Researcher: The target is a translation elongation factor EFG/EF2 domain-containing protein from Actinomycetes, possibly just one domain of it: MTEPRRFPPHPIRGVHVLRVPRGNCAPYINVTLDFEPAPEGFVFEAVDGVLDDWEWPEDVPSFLNHLVAGIEEELRHEDYGVVVATRAVLRHARAHQVDSGEYSFMLGGKYAVQEALGRAFGLTRRERGLH

The starting binder is an antibody Fv: VH: EVQLVESGGGLVQPGGSLRLSCAASGFTFRRYSMHWVRQAPGKGLEWVASILVPIGAASYADSVKGRFTISADTSKNTAYLQMNSLRAEDTAVYYCARDGSRRPLSINNIYLAYWGQGTLVTVSS VL: DIQMTQSPSSLSASVGDRVTITCRASQSVSFNYVAWYQQKPGKAPKLLIYSTSSLASGVPSRFSGSRSGTDFTLTISSLQPEDFATYYCQQNSGFLVLTFGQGTKVELK

How does it sit?

Modeller: All structures and binding outcomes here come from computation, not measurement. Numbering is sequential along each chain; H: and L: mark the binder's heavy and light chains, and target residues have no prefix.

CDR-H3 lies along the target's Phe42–Ala46 strand, with H:Leu105 and H:Ile107 pairing backbone to backbone with Ala46 and Phe44. H:Asn108 and L:Tyr33 add hydrogen bonds to the target's backbone. L:Phe95 and L:Phe31 rest against a neighbouring helix, while H:Arg31 and H:Arg103 form salt bridges with Asp48.

Researcher: H:Leu52, in CDR-H2, has no steady contact with the target. How would binding shift with H:Leu52→Val?

Modeller: It is predicted to weaken greatly, and the variant has no reliable docked position. The contacts don't explain this; perhaps leucine supports the shape of the binding loops.

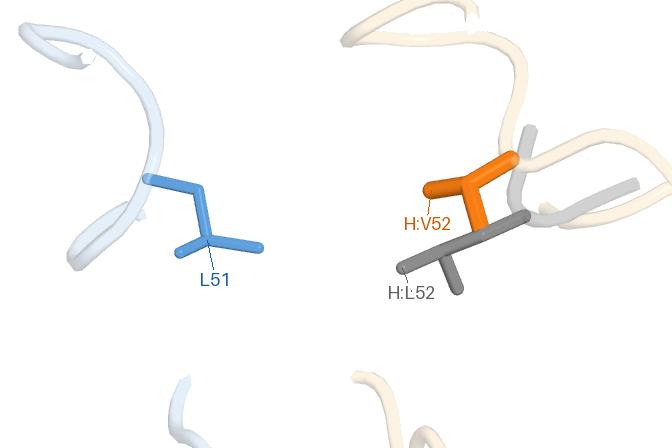
H:Leu52→Val near Leu51, with the old side chain in gray, the new one in orange and the target in blue. In every panel, a dashed line is a polar contact in that particular model; a bond that most other predictions lack is treated as absent in the text.

Researcher: L:Phe95, in CDR-L3, packs against Val60, Pro61 and Leu64 and has a backbone hydrogen bond to Asn65. Could L:Phe95→Leu give a tighter hold?

Modeller: No, the predicted hold is much looser, with no dependable placement. Leucine is still hydrophobic, so I infer that this helical patch needs the ring's broad face.

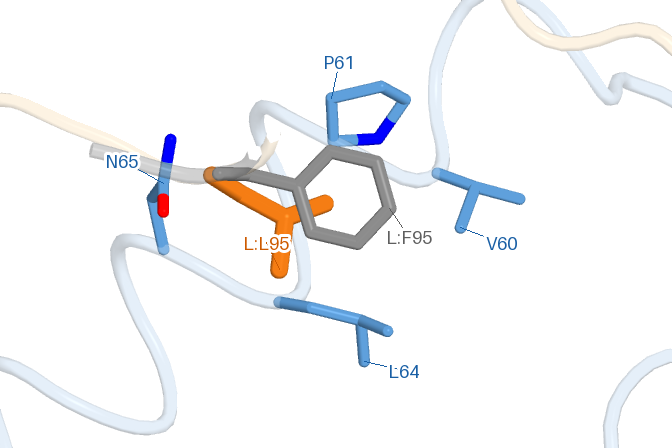
L:Phe95→Leu with Val60, Pro61, Leu64 and Asn65.

Researcher: L:Phe31, in CDR-L1, lies against Phe42, Glu72, Arg76 and Val84. Is L:Phe31→Lys favourable?

Modeller: No, it is predicted to be unfavourable, and the docking becomes uncertain. Lysine could in principle pair with Glu72, but it probably gives up nonpolar packing while bringing a positive charge near Arg76.

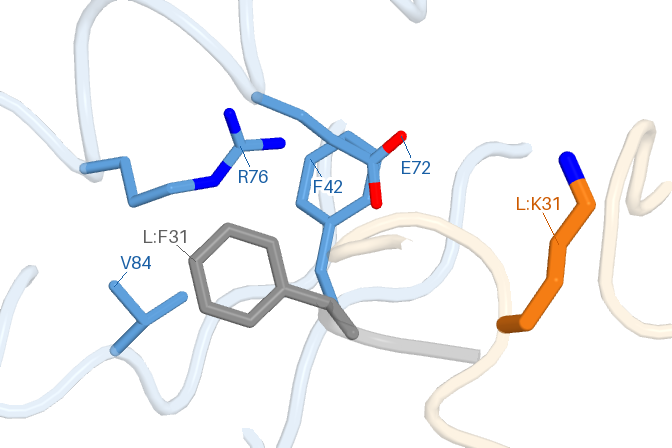
L:Phe31→Lys, overlaid on the earlier pose, with Phe42, Glu72, Arg76 and Val84.

Researcher: H:Leu105 pairs with Ala46, H:Ser106 grazes the strand, and L:Ser51 brushes Glu40. L:Tyr33 bonds to the backbone of Glu40 and Phe42 and packs along Gly41 to Val43. Is binding enhanced by H:Leu105→Ile/H:Ser106→Tyr/L:Tyr33→Lys/L:Ser51→Arg?

Modeller: No, predicted binding is greatly diminished, and no convincing complex emerges. Losing the tyrosine's packing and bonds is a plausible cause, but the four edits cannot be separated.

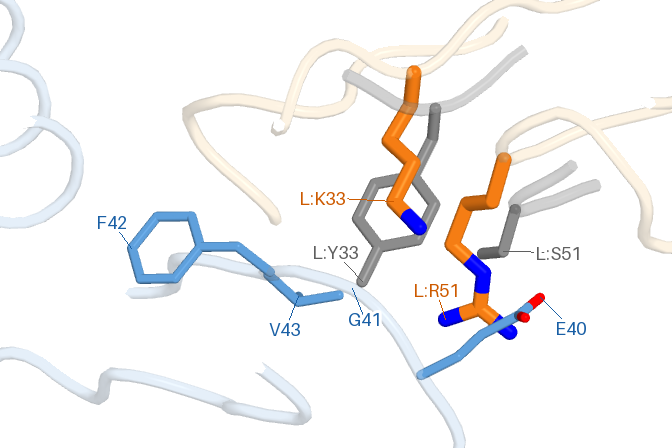
L:Tyr33→Lys and L:Ser51→Arg with Glu40, Gly41, Phe42 and Val43.

Researcher: H:Asn108 hydrogen-bonds to the backbone of Phe42 and Phe44 and packs on Val43 and Phe44. Which way does affinity move with H:Asn108→Gln?

Modeller: Sharply downward in the prediction, with no trustworthy pose. Glutamine keeps the amide, but its extra methylene probably carries that group out of register with the strand.

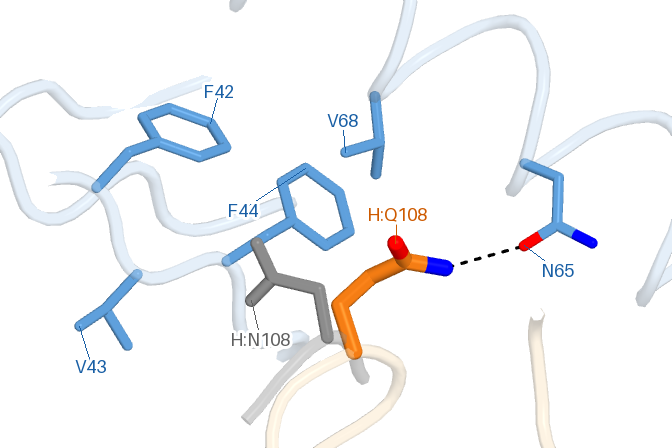
H:Asn108→Gln with Phe42, Val43, Phe44, Asn65 and Val68.

Researcher: Besides its backbone pairing, H:Ile107 packs against Phe44 and Leu64. Is H:Ile107→Thr likely to gain or lose affinity?

Modeller: It is expected to lose a great deal, and its placement is unresolved. Threonine is also branched, but smaller and polar, which probably suits the hydrophobic space between strand and helix poorly.

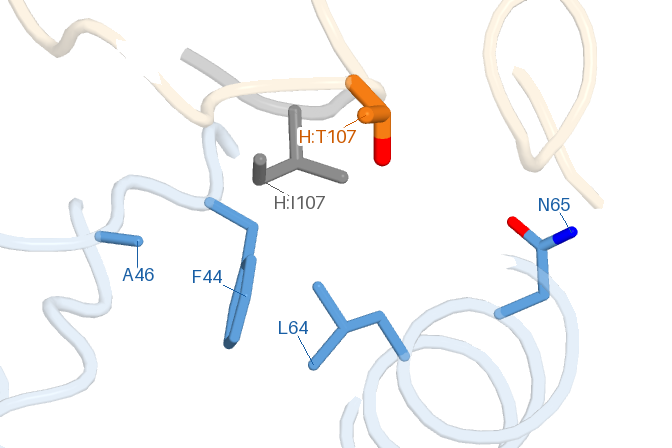
H:Ile107→Thr, overlaid on the earlier pose, with Phe44, Ala46, Leu64 and Asn65.

Researcher: Back to H:Asn108 and its bonds to Phe42 and Phe44. How would binding shift with H:Asn108→Ile?

Modeller: It is predicted to weaken greatly, again without a reliable pose. Isoleucine's side chain cannot make those bonds, and apparently offers too little packing in exchange.

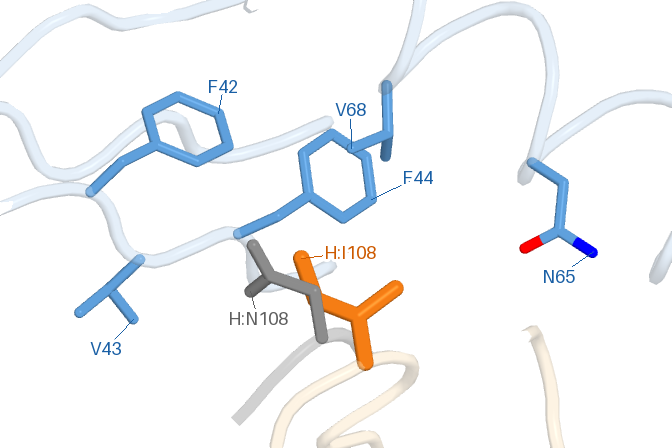
H:Asn108→Ile with Phe42, Val43, Phe44, Asn65 and Val68.

Researcher: H:Ala57, in CDR-H2, only brushes Pro57. Could H:Ala57→Leu tighten the hold?

Modeller: No, the predicted hold stays similar. Leucine reaches Val60 and Pro61, but extra packing there seems to add little. The starting design remains the running best.

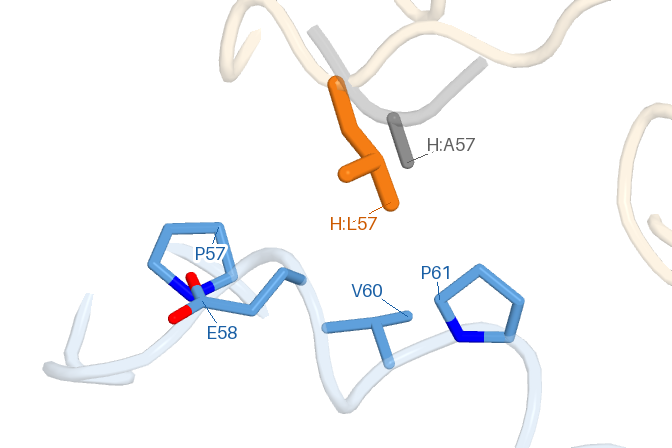
H:Ala57→Leu with Pro57, Glu58, Val60 and Pro61.

Researcher: Is H:Asn108→Trp favourable, in place of that same strand-bonding amide?

Modeller: It is predicted to be neutral, and is not kept. Tryptophan packs on Phe44, Asn65 and Val68, and L:Phe31 picks up Gly41. The asparagine's bonds go, as do the H:Ile107 backbone pairing, the L:Tyr33 bond to Glu40 and the H:Pro104 contact with Glu45. The large ring probably compensates by reaching the helix, in a way glutamine and isoleucine cannot.

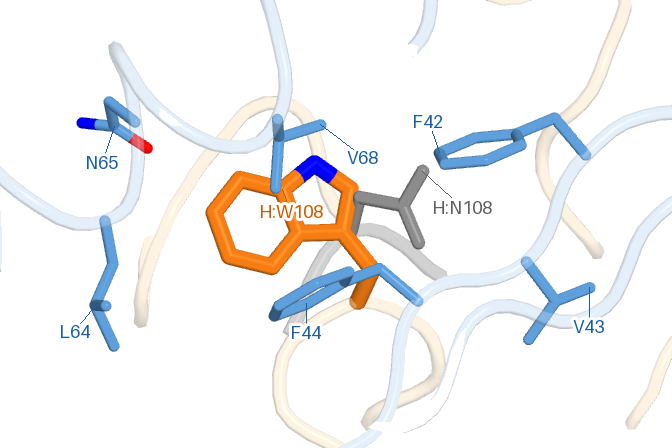
H:Asn108→Trp with Phe42, Val43, Phe44, Leu64, Asn65 and Val68.

Researcher: H:Leu105 engages Ala46 through its backbone. Is binding enhanced by H:Leu105→Phe?

Modeller: No, predicted binding is essentially unaltered, so leucine stays. The pairing survives, the ring packs on Ala46 and Leu51, and H:Ser106 gains a bond to the Phe44 backbone. The main chain seems to matter more here than added bulk.

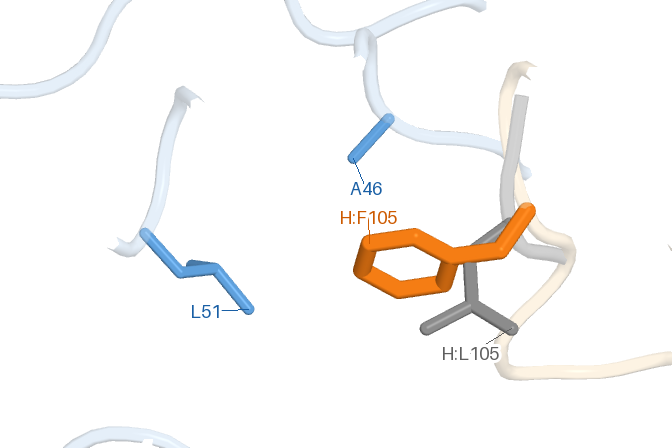
H:Leu105→Phe with Ala46 and Leu51.

Researcher: H:Pro104, in CDR-H3, rests on Glu45. Which way does affinity move with H:Pro104→Arg?

Modeller: Strongly upward in the prediction, and this becomes the running best. Arginine forms salt bridges with Glu36 and Glu45 and packs along Glu45, Val47 and Val89. Reaching both carboxylates probably outweighs the like charges of nearby Arg87 and Arg91. Elsewhere, H:Arg30 gains a salt bridge to Asp48 and L:Phe31 adds Gly41 and Leu75, while L:Phe95 loses its bond to Asn65.

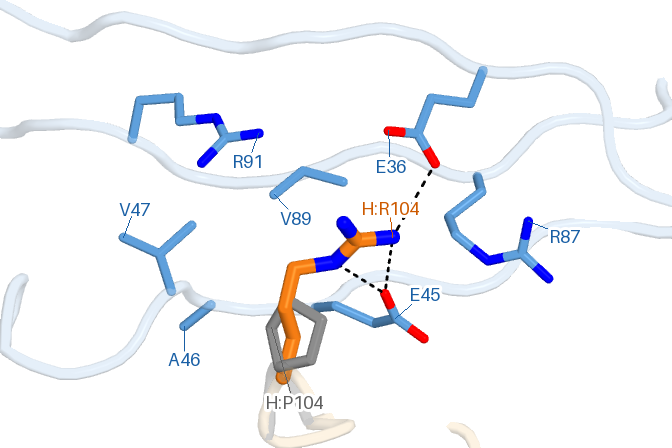
H:Pro104→Arg with Glu36, Glu45, Ala46, Val47, Arg87, Val89 and Arg91.

Researcher: In this running best, H:Ile55 packs on Leu51 and Val60, H:Leu105 pairs with Ala46, and neither H:Arg103 nor L:Val29 has a steady contact. Is H:Ile55→Ser/H:Arg103→Gly/H:Leu105→Ile/L:Val29→Ser likely to gain or lose affinity?

Modeller: Likely neither; predicted affinity holds, and the set is not adopted. H:Ser55 keeps only Leu51, H:Ile105 keeps the pairing, and H:Gly103 and L:Ser29 graze Asp48 and Arg76 respectively. H:Leu52 picks up Leu51, and H:Ala57 and L:Phe95 pick up Val60, while H:Arg104 loses Val47 and L:Phe31 loses its two added contacts. Gains and losses may cancel, but H:Arg103 seems dispensable in this combination.

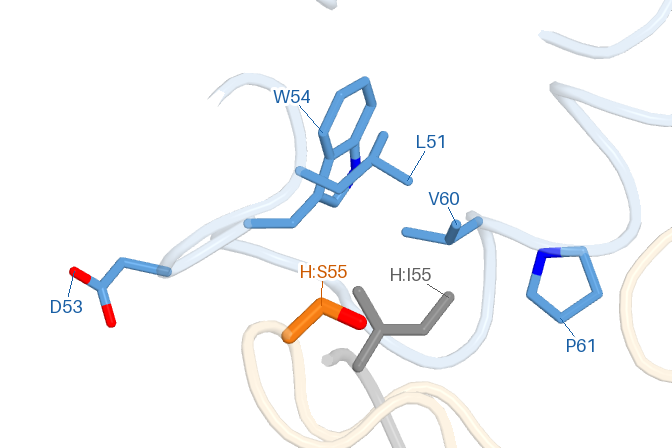
H:Ile55→Ser with Leu51, Asp53, Trp54, Val60 and Pro61.

Researcher: How would binding shift with just H:Ile55→Val, at that CDR-H2 contact with Leu51 and Val60?

Modeller: It is predicted to strengthen, and the edit joins H:Arg104 in the running best. Valine touches the same two residues, so the contacts don't account for the gain. The shorter side chain may simply fit more comfortably.

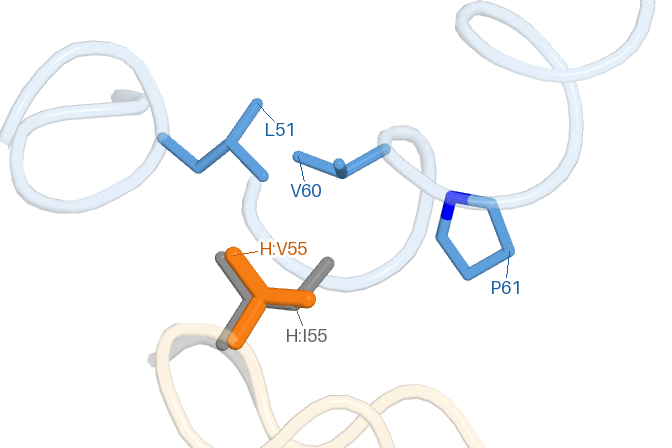
H:Ile55→Val with Leu51, Val60 and Pro61.

Researcher: H:Ile107 still pairs with Phe44 and packs against it and Leu64. Could H:Ile107→Phe give a tighter hold?

Modeller: No, the predicted hold is looser. Yet the ring keeps those contacts and adds Ala46 and Leu51, while H:Arg104 gains Ala46 and H:Ser106 bonds to the Phe44 backbone. More contacts need not mean a better fit. Taken with threonine, this suggests a space that prefers a hydrophobic side chain of isoleucine's size and shape.

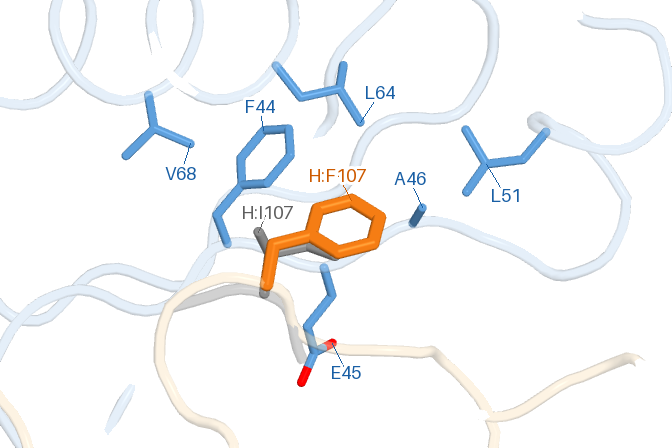
H:Ile107→Phe with Phe44, Glu45, Ala46, Leu51, Leu64 and Val68.

Researcher: H:Pro54 grazes Asp52, H:Leu105 pairs with Ala46, L:Val29 now brushes Arg76, and L:Asn92 has no steady contact. Is H:Pro54→Ser/H:Leu105→Ile/L:Val29→Ser/L:Asn92→Gln favourable?

Modeller: Yes, it is predicted to be favourable, and all four enter the running best. H:Ile105 keeps the pairing and also packs on Ala46. H:Ser54 still grazes Asp52, L:Ser29 brushes Glu72, and L:Gln92 makes no lasting contact.

Around them, L:Ser30 gains a hydrogen bond to Glu72, H:Ala57 packs on Val60, and H:Ile107 on Glu45. Packing is lost between H:Arg31 and Asp48, H:Val55 and Val60, and H:Arg104 and Val47. The loops may settle better, but no single edit can take the credit: H:Ile105 and L:Ser29 were also in the earlier neutral set.

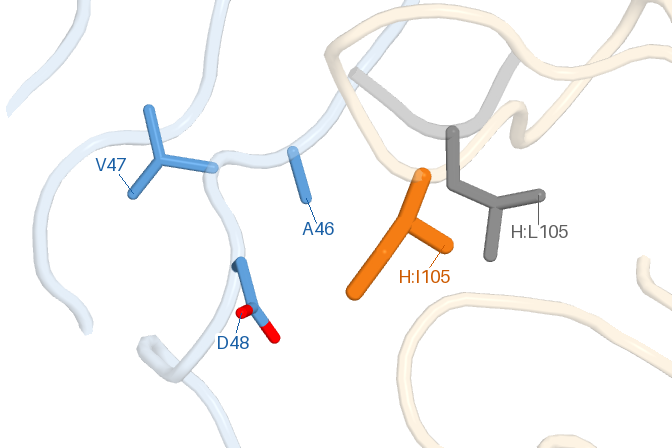
H:Leu105→Ile with Ala46, Val47 and Asp48.

Researcher: H:Ala58, in CDR-H2, just brushes Pro61. Is binding enhanced by H:Ala58→Thr?

Modeller: No, predicted binding is essentially unaltered, and alanine stays. Threonine also only skims Pro61, so the position is probably too peripheral for this edit to matter.

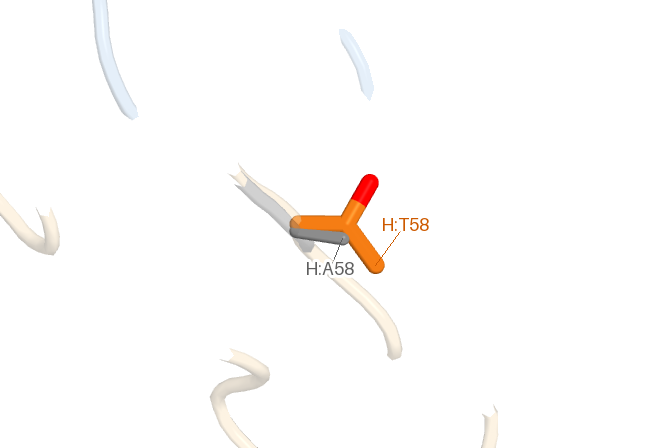
H:Ala58→Thr, with no target residue near enough to draw.

Researcher: Which design comes out best overall?

Modeller: The one carrying H:Pro54→Ser/H:Ile55→Val/H:Pro104→Arg/H:Leu105→Ile/L:Val29→Ser/L:Asn92→Gln. It is predicted to bind far better than the start, with a confidently modelled interface. Its sequence is: VH: EVQLVESGGGLVQPGGSLRLSCAASGFTFRRYSMHWVRQAPGKGLEWVASILVSVGAASYADSVKGRFTISADTSKNTAYLQMNSLRAEDTAVYYCARDGSRRRISINNIYLAYWGQGTLVTVSS VL: DIQMTQSPSSLSASVGDRVTITCRASQSSSFNYVAWYQQKPGKAPKLLIYSTSSLASGVPSRFSGSRSGTDFTLTISSLQPEDFATYYCQQQSGFLVLTFGQGTKVELK

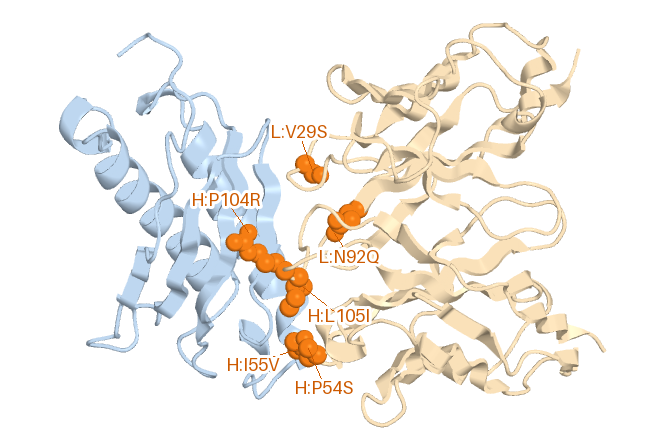
The whole final complex, with the target pale blue, the binder pale orange and side chains that differ from the start as orange spheres.

Researcher: So what does this target want from a binder?

Modeller: The predictions favour a CDR-H3 that follows the Phe42–Ala46 strand, with backbone pairing from positions H:105 and H:107. The first tolerates different hydrophobic side chains, while the second prefers isoleucine. At H:108 they favour asparagine bonding to the strand, with tryptophan an alternative that relies on packing. The clearest gain comes from arginine at H:104, reaching Glu36 and Glu45.

Around that core, they favour phenylalanine at L:95 against Pro61 and Leu64, phenylalanine at L:31 beside the same helix, and compact valine at H:55 against Leu51. The final model also keeps L:Tyr33 on the strand, and has H:Arg30 paired with Asp48 and Asp52 and L:Ser30 bonded to Glu72, though no variant isolates these.

They argue against leucine at L:95, lysine at L:31, threonine or phenylalanine at H:107, glutamine or isoleucine at H:108, and shortening H:Leu52 to valine, despite its lack of steady contact at the start. Extra bulk at H:57, H:58 or H:105 brings no predicted benefit.